The target is a DUF2203 family protein from Actinomycetota.

Target sequence: MSLFSVPEARDELARLRPVLAEIVVLRADAAELAASLQDGGPPTDLGGLPEFKAAQARLDDLMSSVQATGAELKGFAPLLVDFPAELDGVPVLLCWLEGDEGLTWYHRADLGFAGRRPLP

Starting minibinder sequence: MPFWRLLFIIMVAFLANPEFRESVRRIVEAYRAGDEERYEEEVQRLVDAFPEFRELAEMDDEERQDVLLEMEQLLEQ

In silico complex, binder last:
């Protein structure tokens, strides 16, 4: 398991932005398709089962790309991406929540999201 | 399975299956009440009905908190 510095994690987040944006679009597509596929579900112009499976397959590829960087996906709706790091000898996760403009938050690795604090 | 995949299939089942939605509601209610015995029973009931979710009965504390947060988000729509 590799650790990020703050600058390394910020650079990686910048490279991941297009990937994360596509994940958000596909998540919405998959949600709409899933709802439409149940009996009595609302209709959709997105298609049916083949389109749902295609969205799922693309999400698999994109999520693999995120994980290959060493980042960890901890939440899917909304997206929560953690970058393993260390601040002053303390293991932390640098965290990005969907909608954040940059990587400006962390929490101790032994505390969950509830321990979230702004980066100094 | 990768953790993101578990969260994804929870979302899919929640949107597609009313029985699954009710199971999720019961799990979250038991958790919020602090009723650990009821929580374990409701998780096992969900896994019995939907075996593809067997990992829900095997999660560590951190994974459990993440999944419960996702379930709460889904219930709020």
């Amino acid at each position: 398991m590799s650790l990020f510095s703050v600058p390394e994690a910020r650079d990686e987040l910048a490279r991941l932005r297009p990937v994360l944006a596509e994940i958000v679009v596909l998540r919405a597509d998959a949600a709409e398709l899933a709802a439409s596929l149940q009996d009595g579900g609302p209709p959709t112009d997105l298609g049916g089962l083949p389109e749902f499976k295609a969205a799922q397959a693309r999400l698999d590829d994109l999520m693999s790309s995120v994980q290959a960087t060493g980042a960890e996906l901890k939440g899917f709706a909304p997206l929560l991406v953690d970058f393993p790091a260390e601040l002053d000898g303390v293991p932390v996760l640098l965290c990005w929540l969907e909608g954040d403009e940059g990587l400006t938050w962390y929490h101790r690795a032994d505390l969950g999201f509830a321990g979230r604090r702004p980066l100094p | 399975m990768p953790f993101w995949r578990l969260l994804f299939i929870i979302m899919v089942a929640f949107l597609a299956n009313p029985e699954f939605r009710e199971s999720v509601r019961r799990i979250v209610e038991a958790y919020r009440a602090g009723d650990e015995e009821r929580y374990e029973e409701e998780v096992q009931r969900l896994v019995d009905a939907f075996p593809e979710f067997r990992e829900l009965a095997e999660m560590d504390d951190e994974e459990r908190q993440d999944v419960l947060l996702e379930m709460e988000q889904l219930l709020e729509q």

All structures and binding effects described here come from computation, not from measurement.

Q: The first step makes two substitutions in the binder, M11W and E62Q. Met11, in helix 1, rests against the target's Arg27, Ala31 and Phe76, while Glu62, in helix 4, forms a salt bridge with target Lys74. Is the pair bad news for predicted binding?

A: No, it is good news, and this variant becomes the baseline. Trp11 keeps the methionine's partners and adds target Ala30; Gln62 gives up the salt bridge and only grazes target Leu111 and Gly112. The broad indole may cover the surface better, but neither substitution is tested alone.

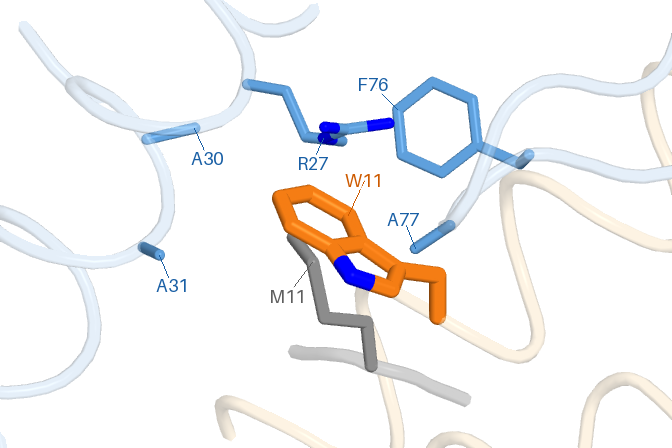
M11W, with the old side chain in gray, the new one in orange, and target Arg27, Ala30, Ala31 and Phe76 in blue. Throughout, dashed lines are the polar contacts of just the one model drawn; the discussion ignores those that don't recur across predictions.

Q: Binder Phe8, in helix 1, sits against the target's Gln56, Leu59, Met63 and Phe76. Could F8Y cost the binder some of its grip?

A: Yes, the modelled grip loosens, so Phe8 stays. Tyrosine keeps those neighbours and adds a hydrogen bond to the backbone of target Gln56. That bond may not repay the cost of taking a hydroxyl out of water and fitting it into a largely nonpolar site.

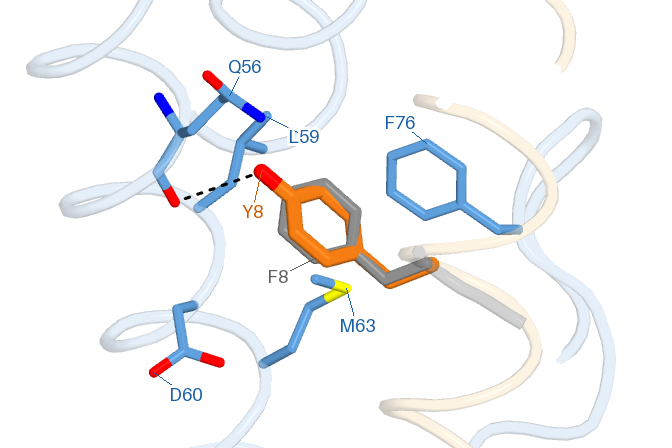
F8Y among target Gln56, Leu59, Met63 and Phe76.

Q: Binder Leu69, in helix 4, makes no lasting contact with the target. Is L69R predicted to strengthen or weaken binding?

A: It is predicted to strengthen it greatly, and joins the baseline. Arg69 hydrogen-bonds to the backbone of target Lys74 and lies against target Phe113, while binder Gln62 gains a bond to the backbone of target Ala109. Arginine's length and hydrogen-bond donors probably let it use a site that leucine cannot.

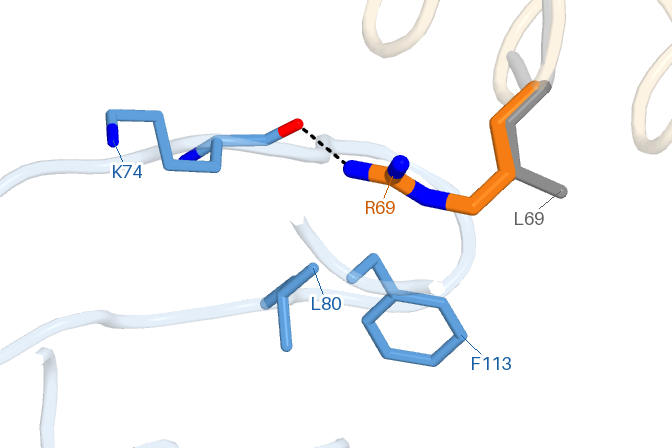
L69R beside target Lys74, Leu80 and Phe113.

Q: Binder Trp4, in helix 1, spreads over the target's Asp60, Met63, Ser64, Gln67 and Leu73. Is W4H bad news for binding?

A: Yes, predicted binding falls, and Trp4 is kept. His4 still meets target Met63, Gln67 and Leu73 but loses Asp60 and Ser64, suggesting that the smaller ring covers too little of this patch.

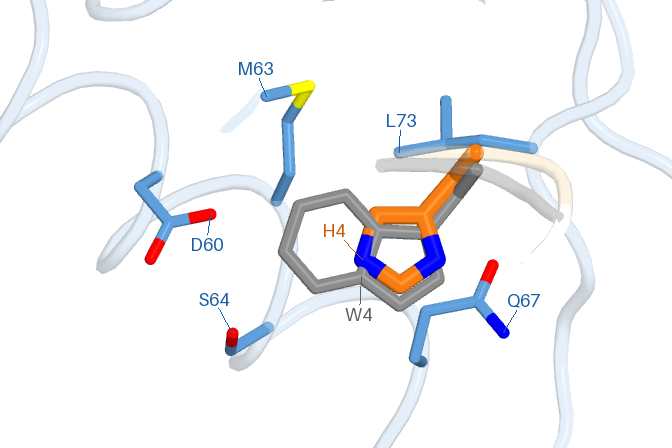
W4H with target Asp60, Met63, Ser64, Gln67 and Leu73.

Q: In binder helix 1, Arg5 forms a salt bridge with target Asp60, and Leu15 touches target Ala31 and Ala34. Could R5K together with L15Y loosen the binder's hold?

A: Yes, the computed hold loosens sharply, and both are discarded. Lys5 hardly reaches Asp60. Tyr15 keeps both alanines and gains a backbone hydrogen bond with target Gln38, which also bonds to binder Arg21. The lost salt bridge is a plausible cause, although this step cannot separate the substitutions.

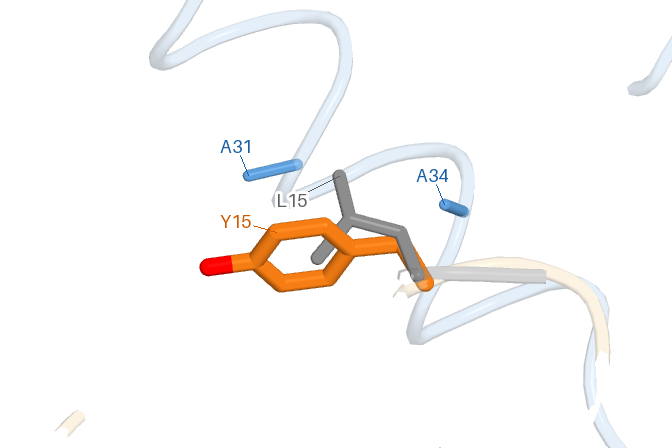
L15Y next to target Ala31 and Ala34.

Q: In the baseline, binder Phe8 contacts the target's Gln56, Leu59, Asp60, Met63 and Phe76. Should F8E be expected to strengthen or weaken binding?

A: It is expected to weaken it greatly, so the baseline stands. Glu8 keeps only its packing against target Met63 and brings a negative charge close to target Asp60. Lost nonpolar contact and charge repulsion probably compound each other.

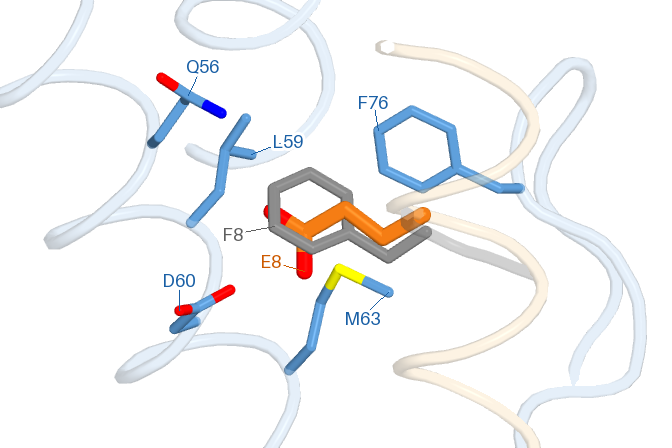
F8E among target Gln56, Leu59, Asp60, Met63 and Phe76.

Q: Binder Trp4 covers the patch around target Met63, while Arg21, in binder helix 2, just brushes target Gln38. Are W4K and R21T together bad news for binding?

A: Yes, very bad news in the prediction, and neither is kept. Lys4 retains much of the patch, forms a salt bridge with target Asp60 and hydrogen-bonds to target Ser64. Thr21 has no stable contact, and binder Val12 and Gln62 lose their contacts with target Gln56 and Ala109, respectively. The new polar bonds may be a poor trade for a broad ring, though R21T could share the blame.

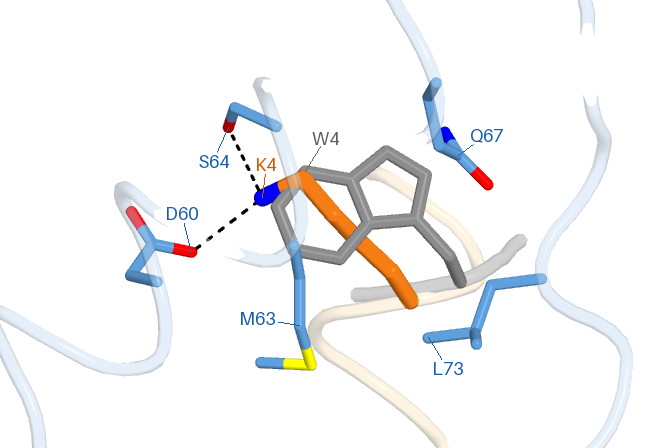
W4K with target Asp60, Met63, Ser64, Gln67 and Leu73.

Q: Binder Arg5 pairs its positive charge with target Asp60. Could R5N alone cost the binder some grip?

A: Yes, the predicted grip is far looser, so Arg5 remains. Short, neutral Asn5 makes only glancing contact with Asp60. With no other contacts changing, the salt bridge appears to matter a great deal.

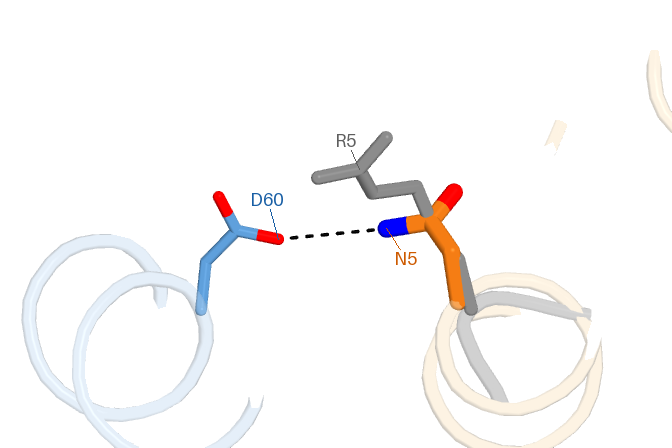
R5N opposite target Asp60.

Q: Binder Gln73, in helix 4, leans on target Pro78. Is the Q73R variant predicted to bind more strongly or more weakly?

A: It is predicted to bind more weakly, and is set aside. Arg73 leans on the same proline, so the contacts do not explain the decline.

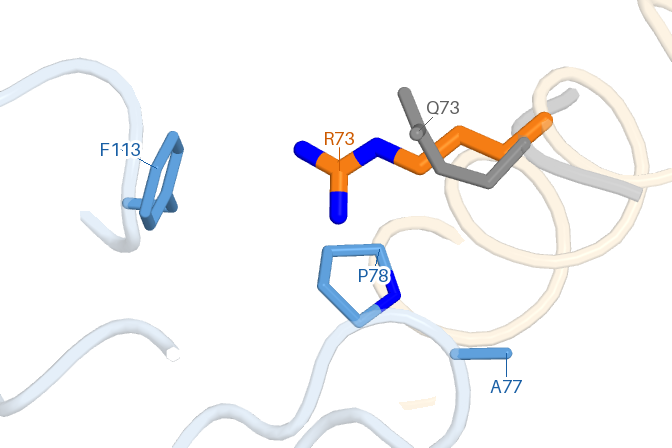
Q73R near target Ala77, Pro78 and Phe113.

Q: Binder Glu70, in helix 4, hydrogen-bonds to the backbone of target Phe76 and Ala77 and also rests against Phe76. Is E70L bad news for binding?

A: Yes, computed binding drops steeply, and Glu70 stays. Leu70 merely skims target Ala77. A carboxylate can accept hydrogen bonds from backbone amides and leucine's side chain cannot, which likely accounts for the loss.

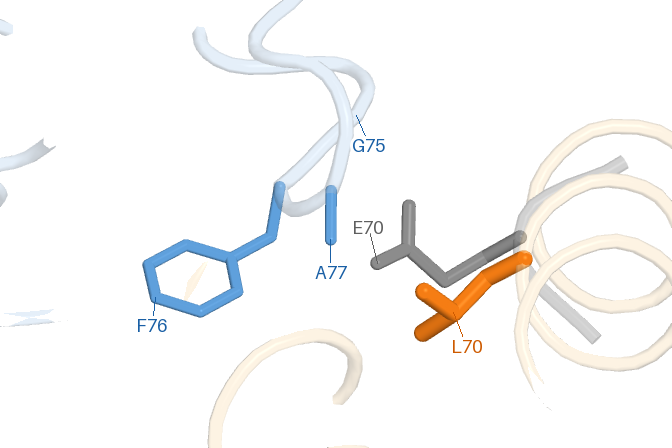
E70L beside target Gly75, Phe76 and Ala77.

Q: Binder Trp4 lies across the target's Asp60, Met63, Ser64, Gln67 and Leu73, and binder Leu15 meets target Ala31 and Ala34. Could W4V with L15V cost some grip?

A: Yes, much of the modelled grip goes, and the baseline is unchanged. Val4 loses Asp60 and Ser64; Val15 loses Ala31 but gains a backbone hydrogen bond with target Gln38. The loss at position 4 echoes W4H and fits a need for a large ring, though either substitution could contribute.

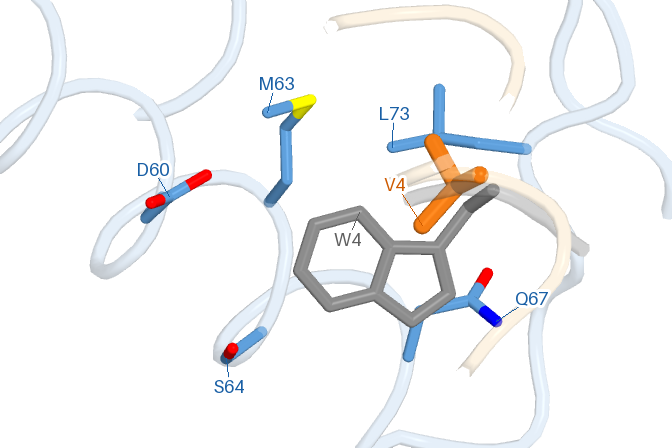
W4V with target Asp60, Met63, Ser64, Gln67 and Leu73.

Q: Binder Gln62 hydrogen-bonds to the backbone of Ala109 in a target loop. Is Q62M predicted to strengthen or weaken binding?

A: Neither; predicted binding stays about the same, and Gln62 is retained. Met62 trades the hydrogen bond for packing against target Asp110. The two interactions may be of similar value, or both may count for little.

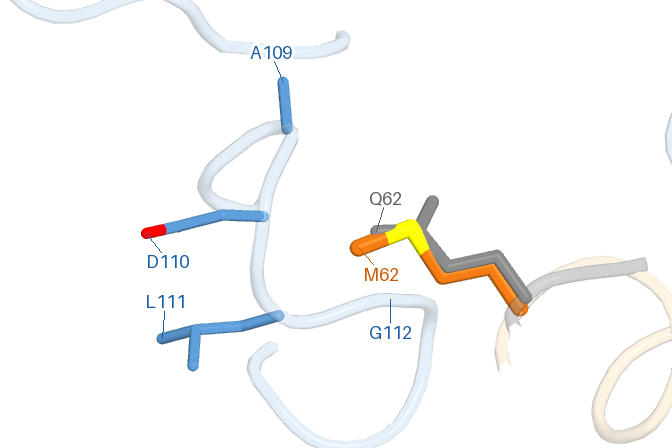
Q62M alongside target Ala109, Asp110, Leu111 and Gly112.

Q: Binder Ala16, in helix 1, makes a backbone hydrogen bond with target Gln38. Is A16M bad news for binding?

A: No, it is good news for predicted binding, and Met16 enters the baseline. In place of that bond it settles against target Ala34 and Phe52, and binder Val12 also gains contact with Phe52. The long, flexible side chain probably reaches nonpolar surface that alanine leaves uncovered.

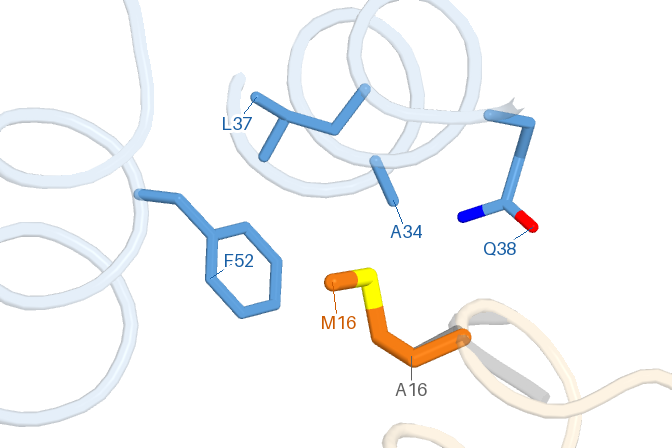
A16M among target Ala34, Leu37, Gln38 and Phe52.

Q: Binder Leu7, in helix 1, lies against Lys74 and Gly75 on a target strand. Could L7E loosen the binder's grip?

A: Yes, the predicted grip loosens greatly, so Leu7 is kept. Despite their opposite charges, Glu7 scarcely meets Lys74. Binder Arg5 and Arg21 gain hydrogen bonds, but binder Gln62 and Arg69 lose theirs, and Leu15 slips off target Ala31. A charge in this close-packed spot seems to unsettle both contacting helices.

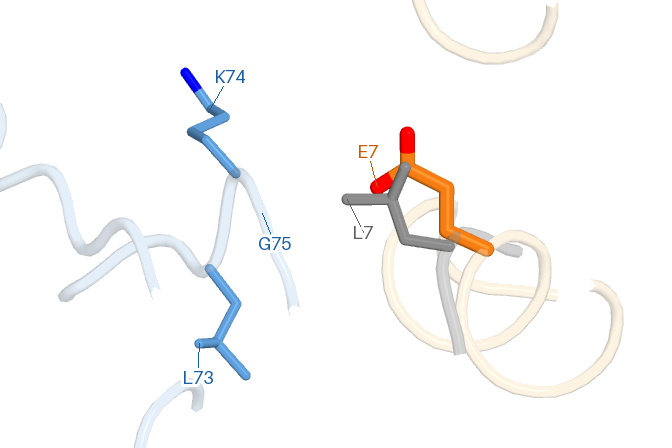
L7E beside target Leu73, Lys74 and Gly75.

Q: Binder Arg69 bonds to the backbone of target Lys74 and rests on target Phe113. Is R69V expected to strengthen or weaken binding?

A: It is expected to weaken it, and Arg69 stays. Val69 finds no lasting partner, and binder Gln62 loses its bond to target Ala109. Like the original leucine, valine presumably lacks the reach and the polar tip that this site rewards.

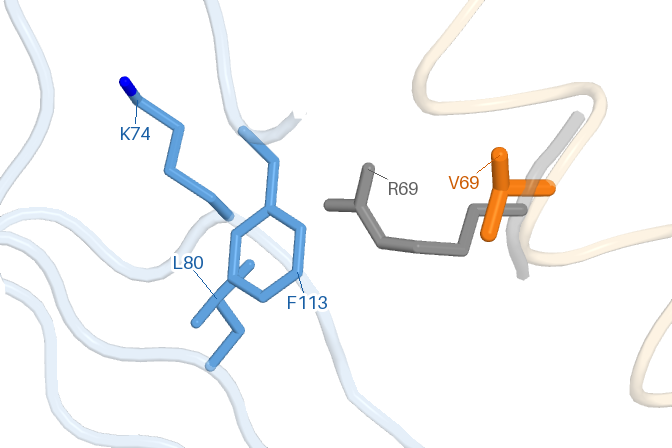
R69V near target Lys74, Leu80 and Phe113.

Q: Binder Phe8 nestles among the target's Gln56, Leu59, Asp60, Met63 and Phe76. Is F8W bad news for binding?

A: Yes, modelled binding declines, and the substitution is dropped. Trp8 keeps these partners except Asp60, but binder Val12 loses target Phe52 and Gln56, and binder Met16 also loses Phe52. The bulkier ring may prop the helix away from the target. Together with F8Y and F8E, this suggests a nonpolar site sized for phenylalanine.

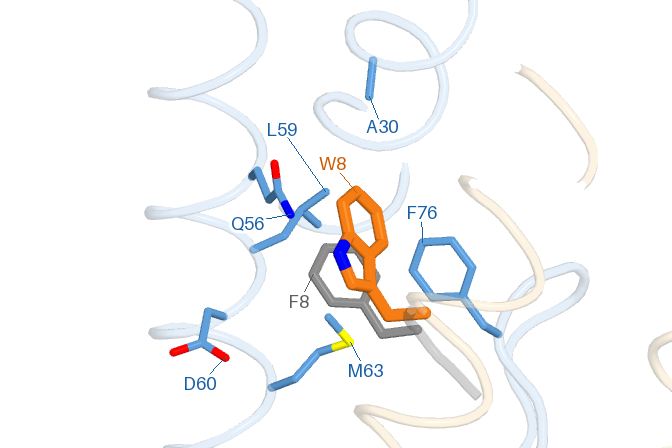
F8W among target Ala30, Gln56, Leu59, Asp60, Met63 and Phe76.

Q: Binder Trp11 covers the target's Arg27, Ala30, Ala31 and Phe76, while Asp66, in binder helix 4, only grazes target Lys74. Could W11H with D66W cost the binder some of its hold?

A: Yes, the computed hold is far weaker, and neither is carried forward. His11 keeps only Phe76. Trp66 meets target Lys74, Leu80, His107, Gly112 and Phe113, and binder Glu70 gains target Gly75, but binder Arg69 loses its backbone bond and Val12 loses target Phe52. Less coverage at position 11, crowding near Arg69, or both may be responsible.

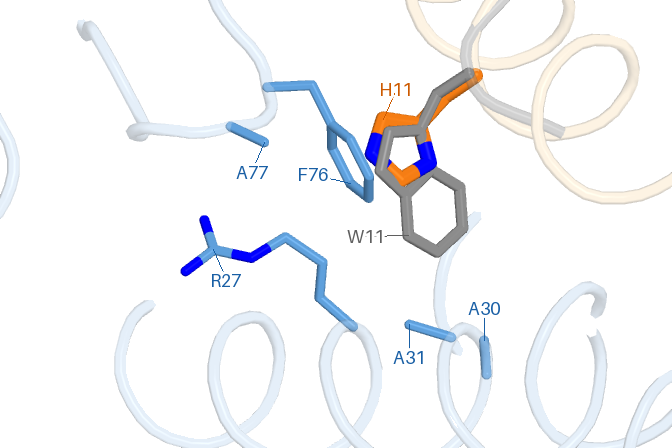
W11H with target Arg27, Ala30, Ala31 and Phe76.

Q: Binder Leu15 sits against target Ala31 and Ala34. Is L15N predicted to strengthen or weaken binding?

A: Neither; the prediction is about level, so Leu15 remains. Asn15 gives up both alanines, while its backbone, the backbone of binder Met16 and binder Arg21 all gain hydrogen bonds with target Gln38. These may offset the lost packing.

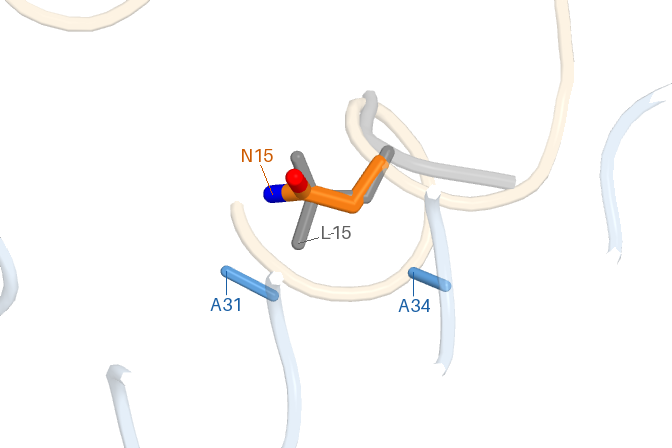
L15N next to target Ala31 and Ala34.

The best design overall carries M11W, A16M, E62Q and L69R. It is predicted to bind far better than the starting design, and its interface is modelled with confidence.

Final sequence: MPFWRLLFIIWVAFLMNPEFRESVRRIVEAYRAGDEERYEEEVQRLVDAFPEFRELAEMDDQERQDVLREMEQLLEQ

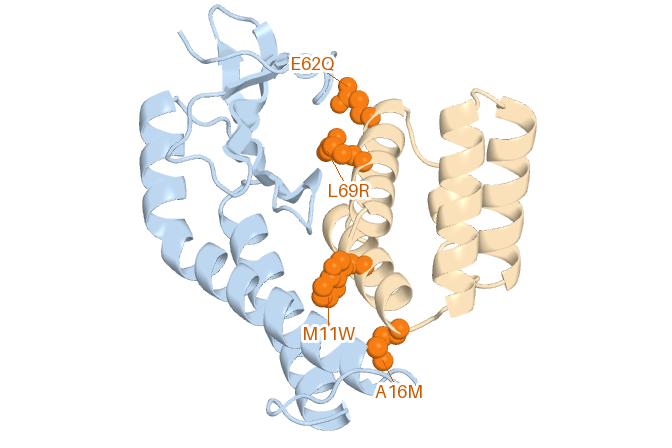
The final complex, with the target in pale blue, the binder in pale orange and the side chains that differ from the start as orange spheres.

The predictions favor a binder whose first helix presents a well-fitted nonpolar face. That means a broad tryptophan at position 4 over target Met63 and its neighbours, leucine at 7 against the target strand, phenylalanine at 8 by target Leu59 and Phe76, and methionine at 16 joining binder Val12 on target Phe52. Tryptophan also appears to suit position 11, though the evidence comes only from paired substitutions.

Around this face, the predictions favor precisely placed polar groups: arginine at 5 for target Asp60, arginine at 69 for the backbone of target Lys74 and for target Phe113, and glutamate at 70 for the backbone of target Phe76 and Ala77. Binder positions 15 and 62 allow some latitude, accepting asparagine and methionine, respectively. The changes to avoid are negative charges at 7 or 8, larger rings at 8, smaller side chains at 4, arginine at 73, and anything that removes the polar interactions at 5, 69 or 70.